# Nanobody variants against hydrogenase maturation factor HypC

The target is bacterial HypC: MCLGIPGQIVAITDAGRMMALADVSGVKRAVNVACVAEGPLEDLLGHWALIHVGFAMSLIDEAEAARTLEALRDLGEAQETLAQMAEGAAALEGRG

Starting nanobody, numbered sequentially along the chain: QGQLVESGGGLVQPGGSLRLSCADAGDTFSRNSMAWYRQAPGKERELVARISPGGRAFYADFVKGRFTISRDNAKSTLYLQMNSLKPEDTAMYYCARNEITSGGRRLKTYWGQGTRVTVSA

This is the structural model for those sequences.
Amino acid sequence: MCLGIPGQIVAITDAGRMMALADVSGVKRAVNVACVAEGPLEDLLGHWALIHVGFAMSLIDEAEAARTLEALRDLGEAQETLAQMAEGAAALEGRG
Amino acid sequence: QGQLVESGGGLVQPGGSLRLSCADAGDTFSRNSMAWYRQAPGKERELVARISPGGRAFYADFVKGRFTISRDNAKSTLYLQMNSLKPEDTAMYYCARNEITSGGRRLKTYWGQGTRVTVSA
Repeated sequence: MCLGIPGQIVAITDAGRMMALADVSGVKRAVNVACVAEGPLEDLLGHWALIHVGFAMSLIDEAEAARTLEALRDLGEAQETLAQMAEGAAALEGRG
Repeated sequence: QGQLVESGGGLVQPGGSLRLSCADAGDTFSRNSMAWYRQAPGKERELVARISPGGRAFYADFVKGRFTISRDNAKSTLYLQMNSLKPEDTAMYYCARNEITSGGRRLKTYWGQGTRVTVSA
């Protein structure tokens, strides 16, 4: 099971230290790309990676990145809905 | 290597323009990142520009706004508009399709045969 978040590699920031910048849902994050780099790091530009704890763990295609981001968004919405239902229930109990 | 065919190269004066085209006969064009690379005599092949399936473009620093990469997914064709050409842009220009290997650790790159661009001093 991979606990990574999709990000698009948008810049190579320090080739010697194998560092890049990933766009994670509009937020730029520093990422180490040593695990996915094979040749010149510029070859990674535009590719999507699963990022865990500041490391690019694997490359994924754009369709898989979109599916993963959608699943993560749906999970967050489900958690928010359950929290709202719990607050409503607590409010009703306090009425009495 | 018969799936990627470049065209549009030629001889041009400094300051001139060229538009390179790459036709992809394969059926996976719209799903893959596409790129232009170049190789000058005696030098290593280097990235010029890359474009994602969704159209986000990335350029090497030396491009400095002079080149524009684009794609037409309906025609399975990749383009490179090159403006303000300089003698140091002289090189063989290659179309590339980048596919992610099983397991997500490697890129497999398919290359065209290239089109020659010569910018005379």

All structures and binding outcomes here are computed predictions, not experimental measurements.

## Serine 52 to arginine, arginine 105 to leucine

Predicted binding with Arg52 and Leu105 worsens sharply against the starting design, which remains the reference. The original residues only graze the target: Ser52 at Gln8, Gly46 and Glu62, and Arg105 at Cys35 and Val36. The variant cannot be placed reliably, and such faint contacts do not explain why.

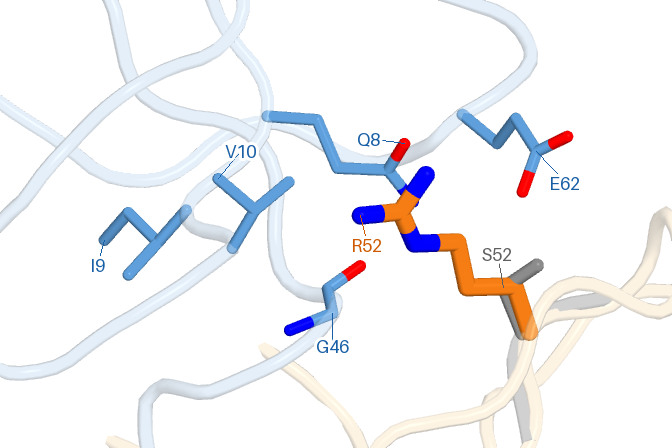
Serine 52 (gray) to arginine (orange), overlaid on the reference pose, with target Gln8, Gly46 and Glu62 in blue. Here and below, any dashes link polar atoms that lie close in one sampled model; the text follows the consensus of the predictions, so the two can differ.

## Arginine 106 to glycine, leucine 107 to valine

The Gly106 and Val107 variant is predicted to outperform the reference, and replaces it. Position 106 gives up a salt bridge to target Glu38. Leu107 lay against target His47 and Leu59, whereas Val107 meets Asp43 and His47 and forms a backbone hydrogen bond with Glu38.

Binder Arg105 and Leu47 gain hydrogen bonds from their backbones to target Ala37 and Glu42, respectively, while binder Arg56 loses its links to Gln8 and Asp23. Smaller side chains may let the CDR3 loop approach closely enough to pair backbones.

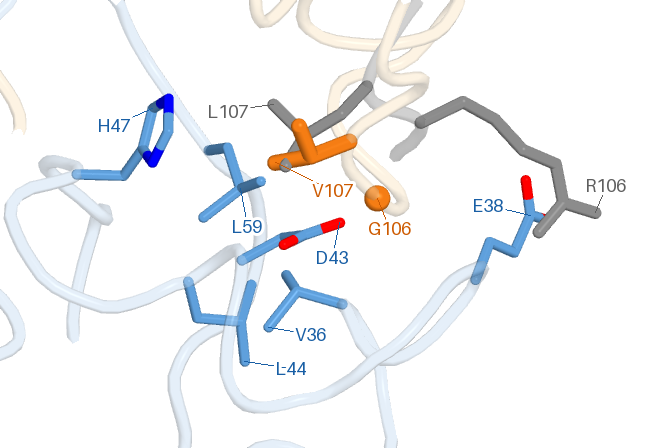
Arginine 106 to glycine and leucine 107 to valine, with target Glu38, Asp43 and His47.

## Isoleucine 100 to aspartate, glycine 104 to methionine

Introducing Asp100 and Met104 is expected to lower binding greatly, and no dependable complex emerges. In the reference, Ile100 rests on target His47 and Leu59, and Gly104 bonds to the Leu59 backbone. Burying a carboxylate against leucine is plausibly costly, although the changes are not separated.

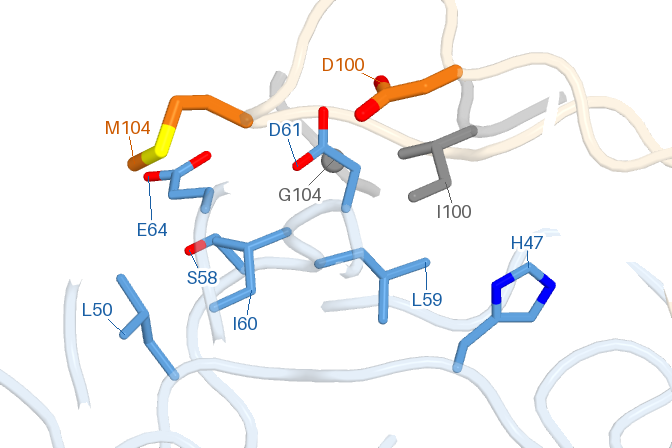
Isoleucine 100 to aspartate and glycine 104 to methionine, with target His47 and Leu59.

## Glycine 54 to asparagine, asparagine 98 to tryptophan, isoleucine 100 to valine, glycine 106 to alanine

Swapping in these four residues leaves a much weaker predicted binder, with uncertain placement. Asn98 and Ile100 both contact target His47 in the reference, while the two glycines hardly reach the target. Tryptophan might crowd His47, but no single change can be blamed.

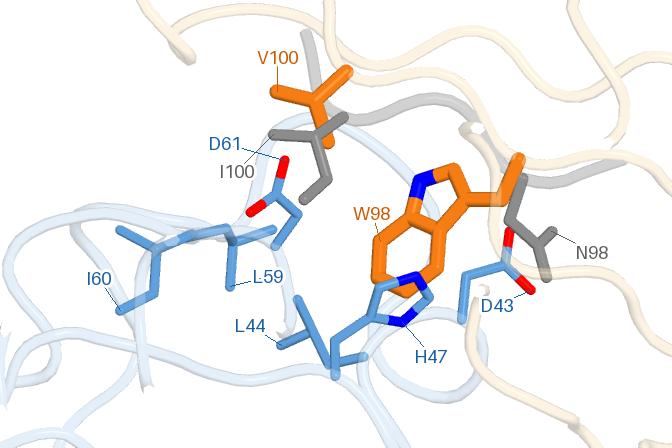
Asparagine 98 to tryptophan and isoleucine 100 to valine, overlaid on the reference pose near target His47 and Leu59.

## Arginine 50 to serine, serine 52 to threonine, phenylalanine 58 to tyrosine, threonine 109 to proline

With these changes, modelled binding suffers severely. Reference residues Arg50, Ser52 and Thr109 hydrogen-bond to target Leu45, Glu62 and Asp43, respectively, and Phe58 covers Val10, Leu45 and Gly46. Disturbing them together may be why the variant finds no clear binding position.

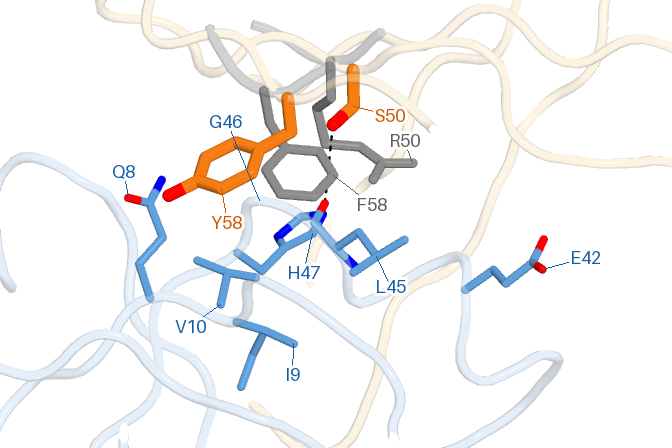
Arginine 50 to serine and phenylalanine 58 to tyrosine, with target Val10, Leu45 and His47.

## Phenylalanine 58 to glutamine, valine 107 to arginine

The computed effect of Gln58 and Arg107 is strongly detrimental, leaving the new contacts unknown. Both replace nonpolar side chains, one against target Val10 and Leu45, the other against Asp43 and His47. Long polar groups probably fill these sites poorly, even with acids near the arginine.

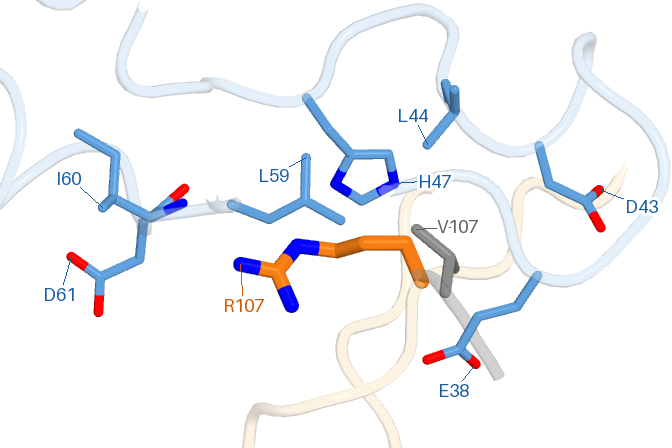
Valine 107 to arginine, with target Glu38, Asp43 and His47.

## Asparagine 98 to glutamine

Predicted binding with Gln98 improves, and this variant becomes the reference. Asn98 sat against target His47, whereas the longer glutamine only brushes His47 and Asp43. Binder Arg50 gains a hydrogen bond to the target Asp43 backbone, so the benefit may be indirect.

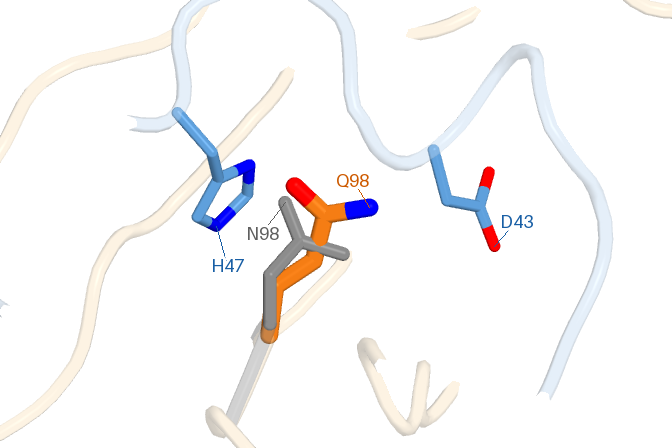
Asparagine 98 to glutamine, with target Asp43 and His47.

## Glycine 54 to asparagine

The Asn54 variant roughly matches the reference in predicted binding and is not kept. Glycine has no steady target contact and asparagine merely skims Glu62, consistent with a position at the interface rim.

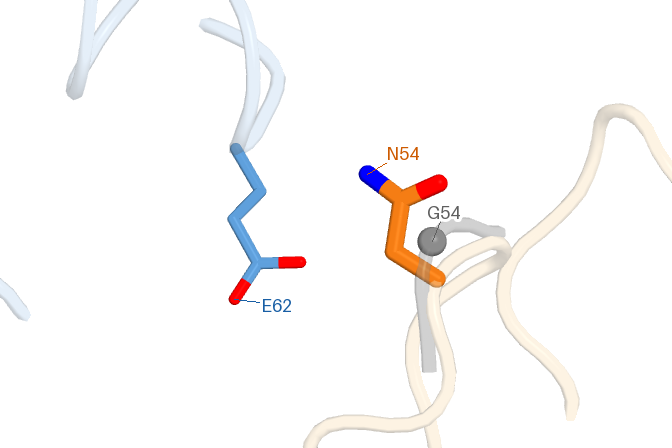
Glycine 54 to asparagine, with target Glu62.

## Arginine 50 to histidine, serine 52 to phenylalanine, isoleucine 100 to leucine, glycine 104 to arginine

Introducing this set raises predicted binding, and all four changes enter the reference. His50 lies against target Gly46 and His47 without arginine's hydrogen bonds. Phe52 gives up serine's hydrogen bond to target Glu62 but extends its packing to Trp48. Leu100 retains target Leu59 and Ile60 while releasing His47 and Asp61.

Arg104 keeps the backbone bond to target Leu59, packs against that residue and adds a salt bridge to Glu64. Elsewhere, binder Gln98 gains a hydrogen bond to target His47, and binder Tyr37 loses one to Asp43. Aromatic packing and charge pairing plausibly outweigh the lost bonds.

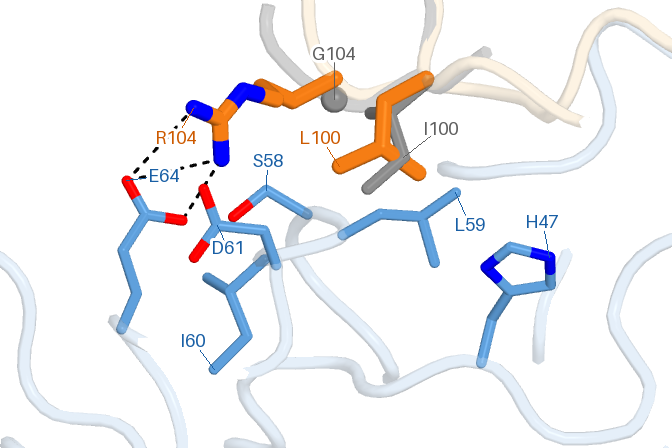
Isoleucine 100 to leucine and glycine 104 to arginine, with target Leu59, Ile60 and Glu64.

## Arginine 104 to glutamate

Swapping in Glu104 gives a far weaker predicted binder. The contacts with target Leu59 survive, but the Glu64 salt bridge disappears, as do the backbone bonds from binder Arg105 to target Ala37 and Glu38. A new bond from binder Gln98 to target Asp43 does not compensate. Repulsion from Glu64 may shift the loop.

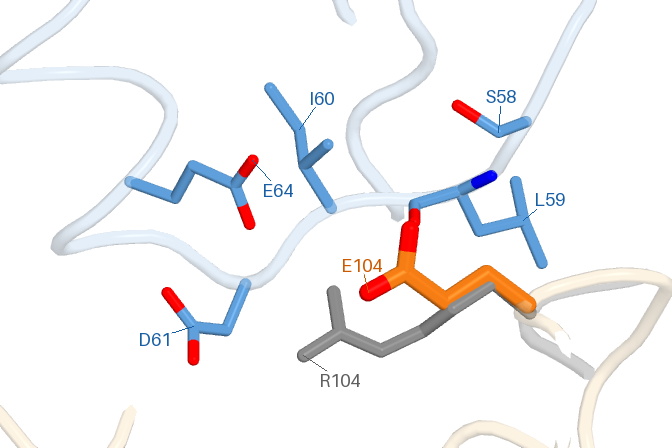
Arginine 104 to glutamate, with target Leu59 and Glu64.

## Phenylalanine 52 to arginine

With Arg52, computed binding suffers heavily. Arginine forms a salt bridge with target Glu62 and a hydrogen bond to the Gly46 backbone, and binder Tyr37 and His50 also gain hydrogen bonds. However, phenylalanine's contact with target Trp48 is lost. That packing appears more valuable than the added polar contacts, perhaps because polar groups must shed water to pair.

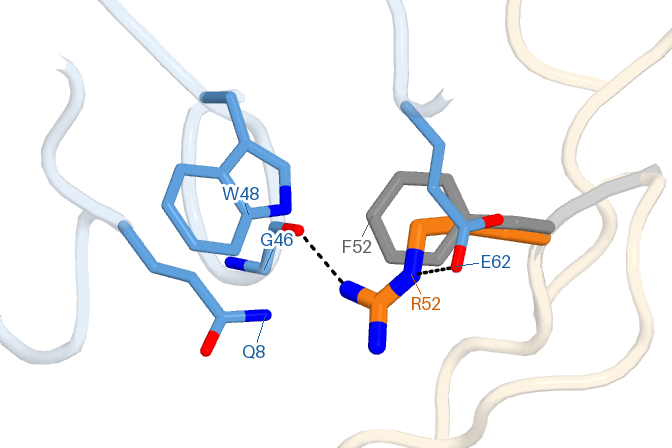
Phenylalanine 52 to arginine, with target Gly46, Trp48 and Glu62.

## Threonine 101 to serine

The predicted effect of Ser101 is about neutral, so threonine stays. Both residues hydrogen-bond to target Glu38, suggesting that threonine's methyl group adds little. Binder Arg45 loses its salt bridge to target Asp43 without evident cost.

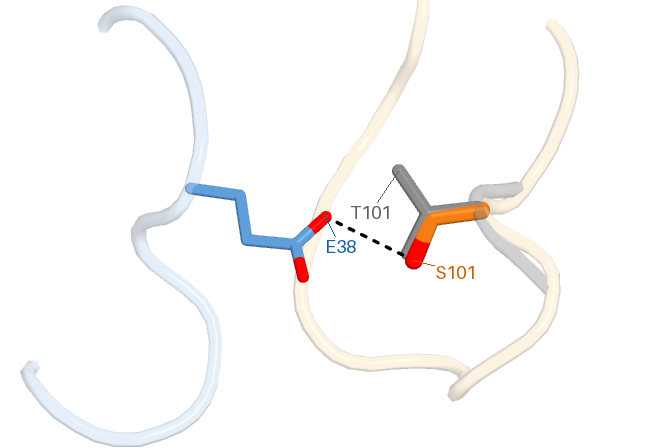
Threonine 101 to serine, with target Glu38.

## Proline 53 to aspartate, valine 107 to tryptophan

Modelled binding with Asp53 and Trp107 worsens greatly, and the complex is poorly defined. Val107 fits against target Asp43, Leu44 and His47, where tryptophan may be too large. Pro53 lightly touches target Glu62, so an aspartate there could also be repelled.

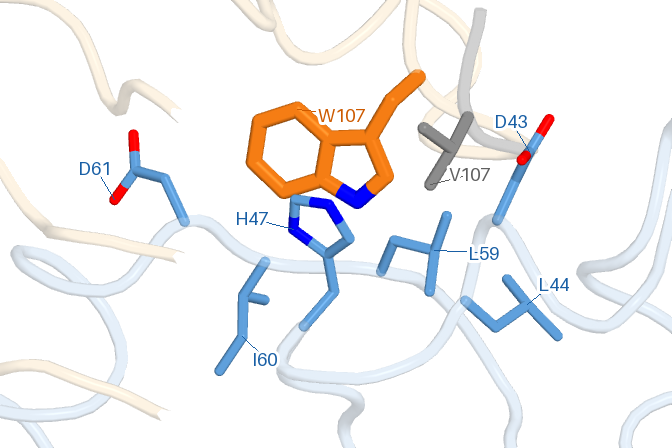
Valine 107 to tryptophan, with target Asp43, Leu44 and His47.

## Glycine 54 to lysine

The Lys54 variant is predicted to be about level with the reference, which stands. Like glycine, lysine makes only glancing contact with target Glu62, and no salt bridge forms despite the opposite charges.

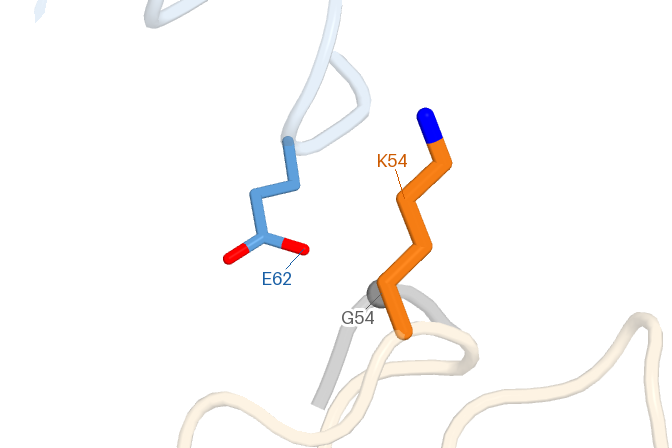
Glycine 54 to lysine, with target Glu62.

## Threonine 101 to arginine, arginine 104 to isoleucine, glycine 106 to asparagine, valine 107 to asparagine

Introducing these CDR3 changes lowers expected binding steeply, with no trustworthy structure. They remove the hydroxyl that bonds target Glu38, the charge that pairs with Glu64 and the nonpolar group beside Leu44. Any of these losses could contribute.

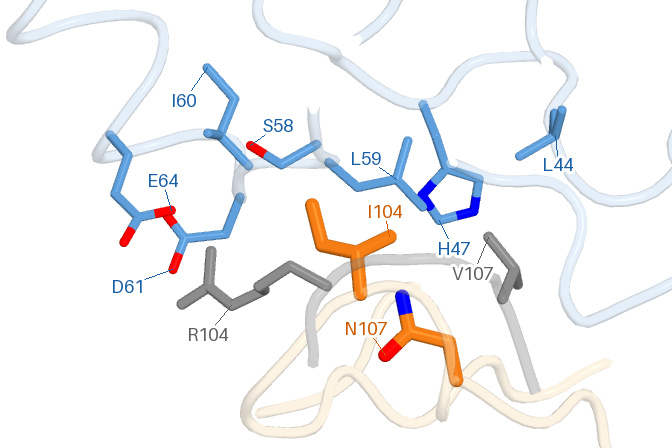
Arginine 104 to isoleucine and valine 107 to asparagine, overlaid on the reference pose near target Leu44, Leu59 and Glu64.

## Glycine 54 to aspartate, arginine 56 to lysine, leucine 100 to glutamine, arginine 105 to lysine

Swapping in this set leaves a much poorer predicted binder of uncertain orientation. In the reference, Gly54 and Arg56 lie near target Glu62, and Arg105 rests on Glu38. The lysines preserve charge, so an acid near Glu62, or a polar residue 100 against target Leu59 and Ile60, seems the likelier cause.

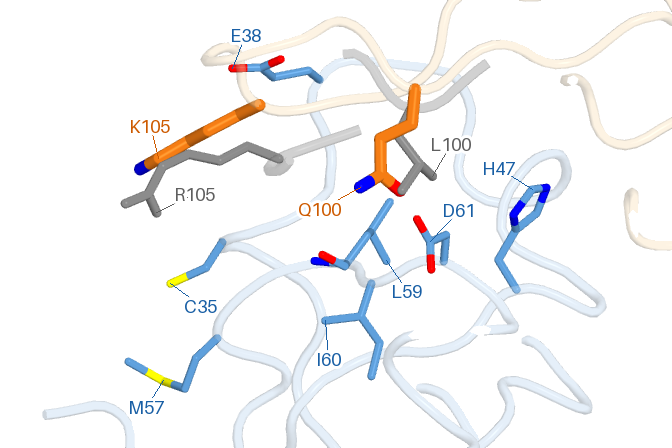
Leucine 100 to glutamine and arginine 105 to lysine, overlaid on the reference pose near target Glu38, Leu59 and Ile60.

## Phenylalanine 52 to leucine, phenylalanine 58 to leucine, arginine 104 to glycine, valine 107 to alanine

Under these changes, predicted binding suffers badly and no convincing arrangement appears. The side chains facing target Trp48, Val10, Glu64 and Leu44, respectively, all shrink. The combined loss of packing and a salt bridge is a likely explanation.

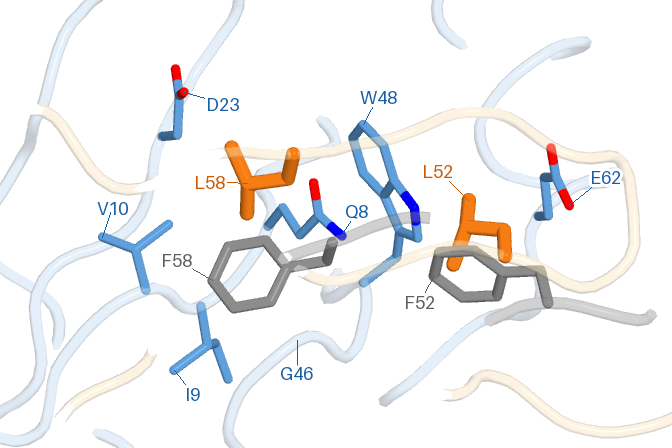
Phenylalanines 52 and 58 to leucine, with target Val10, Gly46, Trp48 and Glu62.

## Phenylalanine 58 to methionine, glycine 106 to glutamate

The modelled effect of Met58 and Glu106 is highly detrimental, and their contacts cannot be assigned. Methionine replaces a flat ring over target Val10 and Gly46, while glutamate brings a like charge near target Glu38. Either could be responsible.

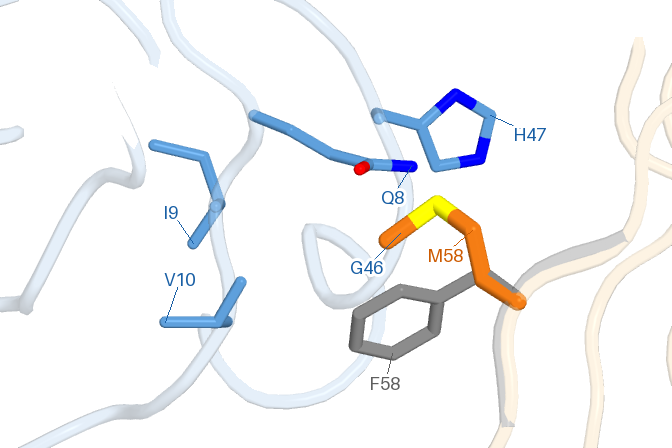
Phenylalanine 58 to methionine, overlaid on the reference pose near target Val10 and Gly46.

## Phenylalanine 58 to alanine, arginine 104 to isoleucine

Predicted binding with Ala58 and Ile104 worsens drastically, without a reliable complex. Alanine is probably too short to cover target Val10 and Gly46, and isoleucine cannot form arginine's salt bridge with target Glu64.

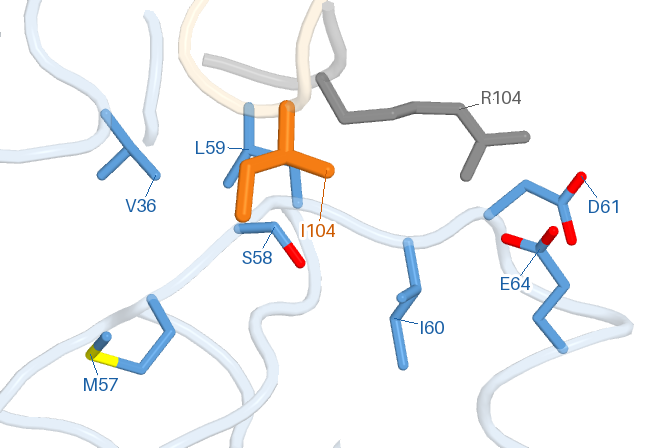
Arginine 104 to isoleucine, overlaid on the reference pose near target Leu59 and Glu64.

## The resulting design and what the predictions favor

The best design carries His50, Phe52, Gln98, Leu100, Arg104, Gly106 and Val107. It is predicted to bind far better than the starting nanobody, with a confidently modelled interface.

Its sequence is: QGQLVESGGGLVQPGGSLRLSCADAGDTFSRNSMAWYRQAPGKERELVAHIFPGGRAFYADFVKGRFTISRDNAKSTLYLQMNSLKPEDTAMYYCARQELTSGRRGVKTYWGQGTRVTVSA

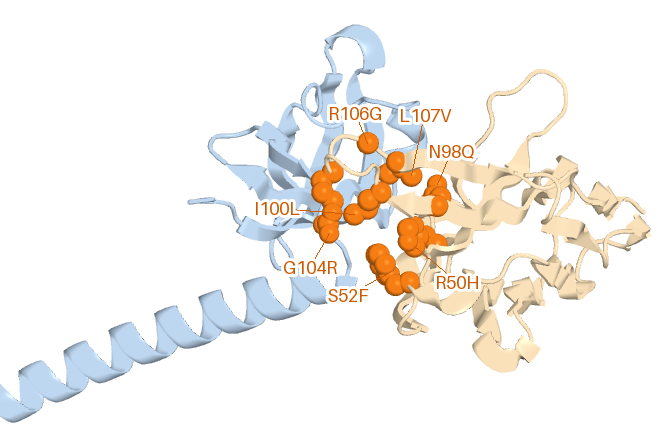
The final complex, with HypC pale blue, the nanobody pale orange and side chains that differ from the start as orange spheres.

In CDR2, the predictions favor aromatic packing: Phe52 against target Trp48 and Glu62, Phe58 over Val10 and Gly46, and His50 on Gly46 and His47. Of these, only position 52 is tested alone. Every variant replacing Phe58 fares much worse, but each carries other changes.

In CDR3, they favor an aliphatic residue at 100 against target Leu59 and Ile60, glutamine at 98 beside His47, and arginine at 104 to pair with Glu64. Small residues at 106 and 107 accompany backbone bonds from binder Arg105 to target Ala37 and Glu38. Binder Thr101, Thr109 and Arg45 supply polar partners for the target acids Glu38, Asp43 and Glu42. Position 101 also accepts serine, and position 54 tolerates asparagine or lysine.

The predictions argue against glutamate at 104 and arginine at 52 and, less directly, against polar residues at 100 and bulky or polar ones at 107. Although this face of HypC is acidic, added positive charge appears useful only where it reaches a partner without sacrificing nonpolar packing.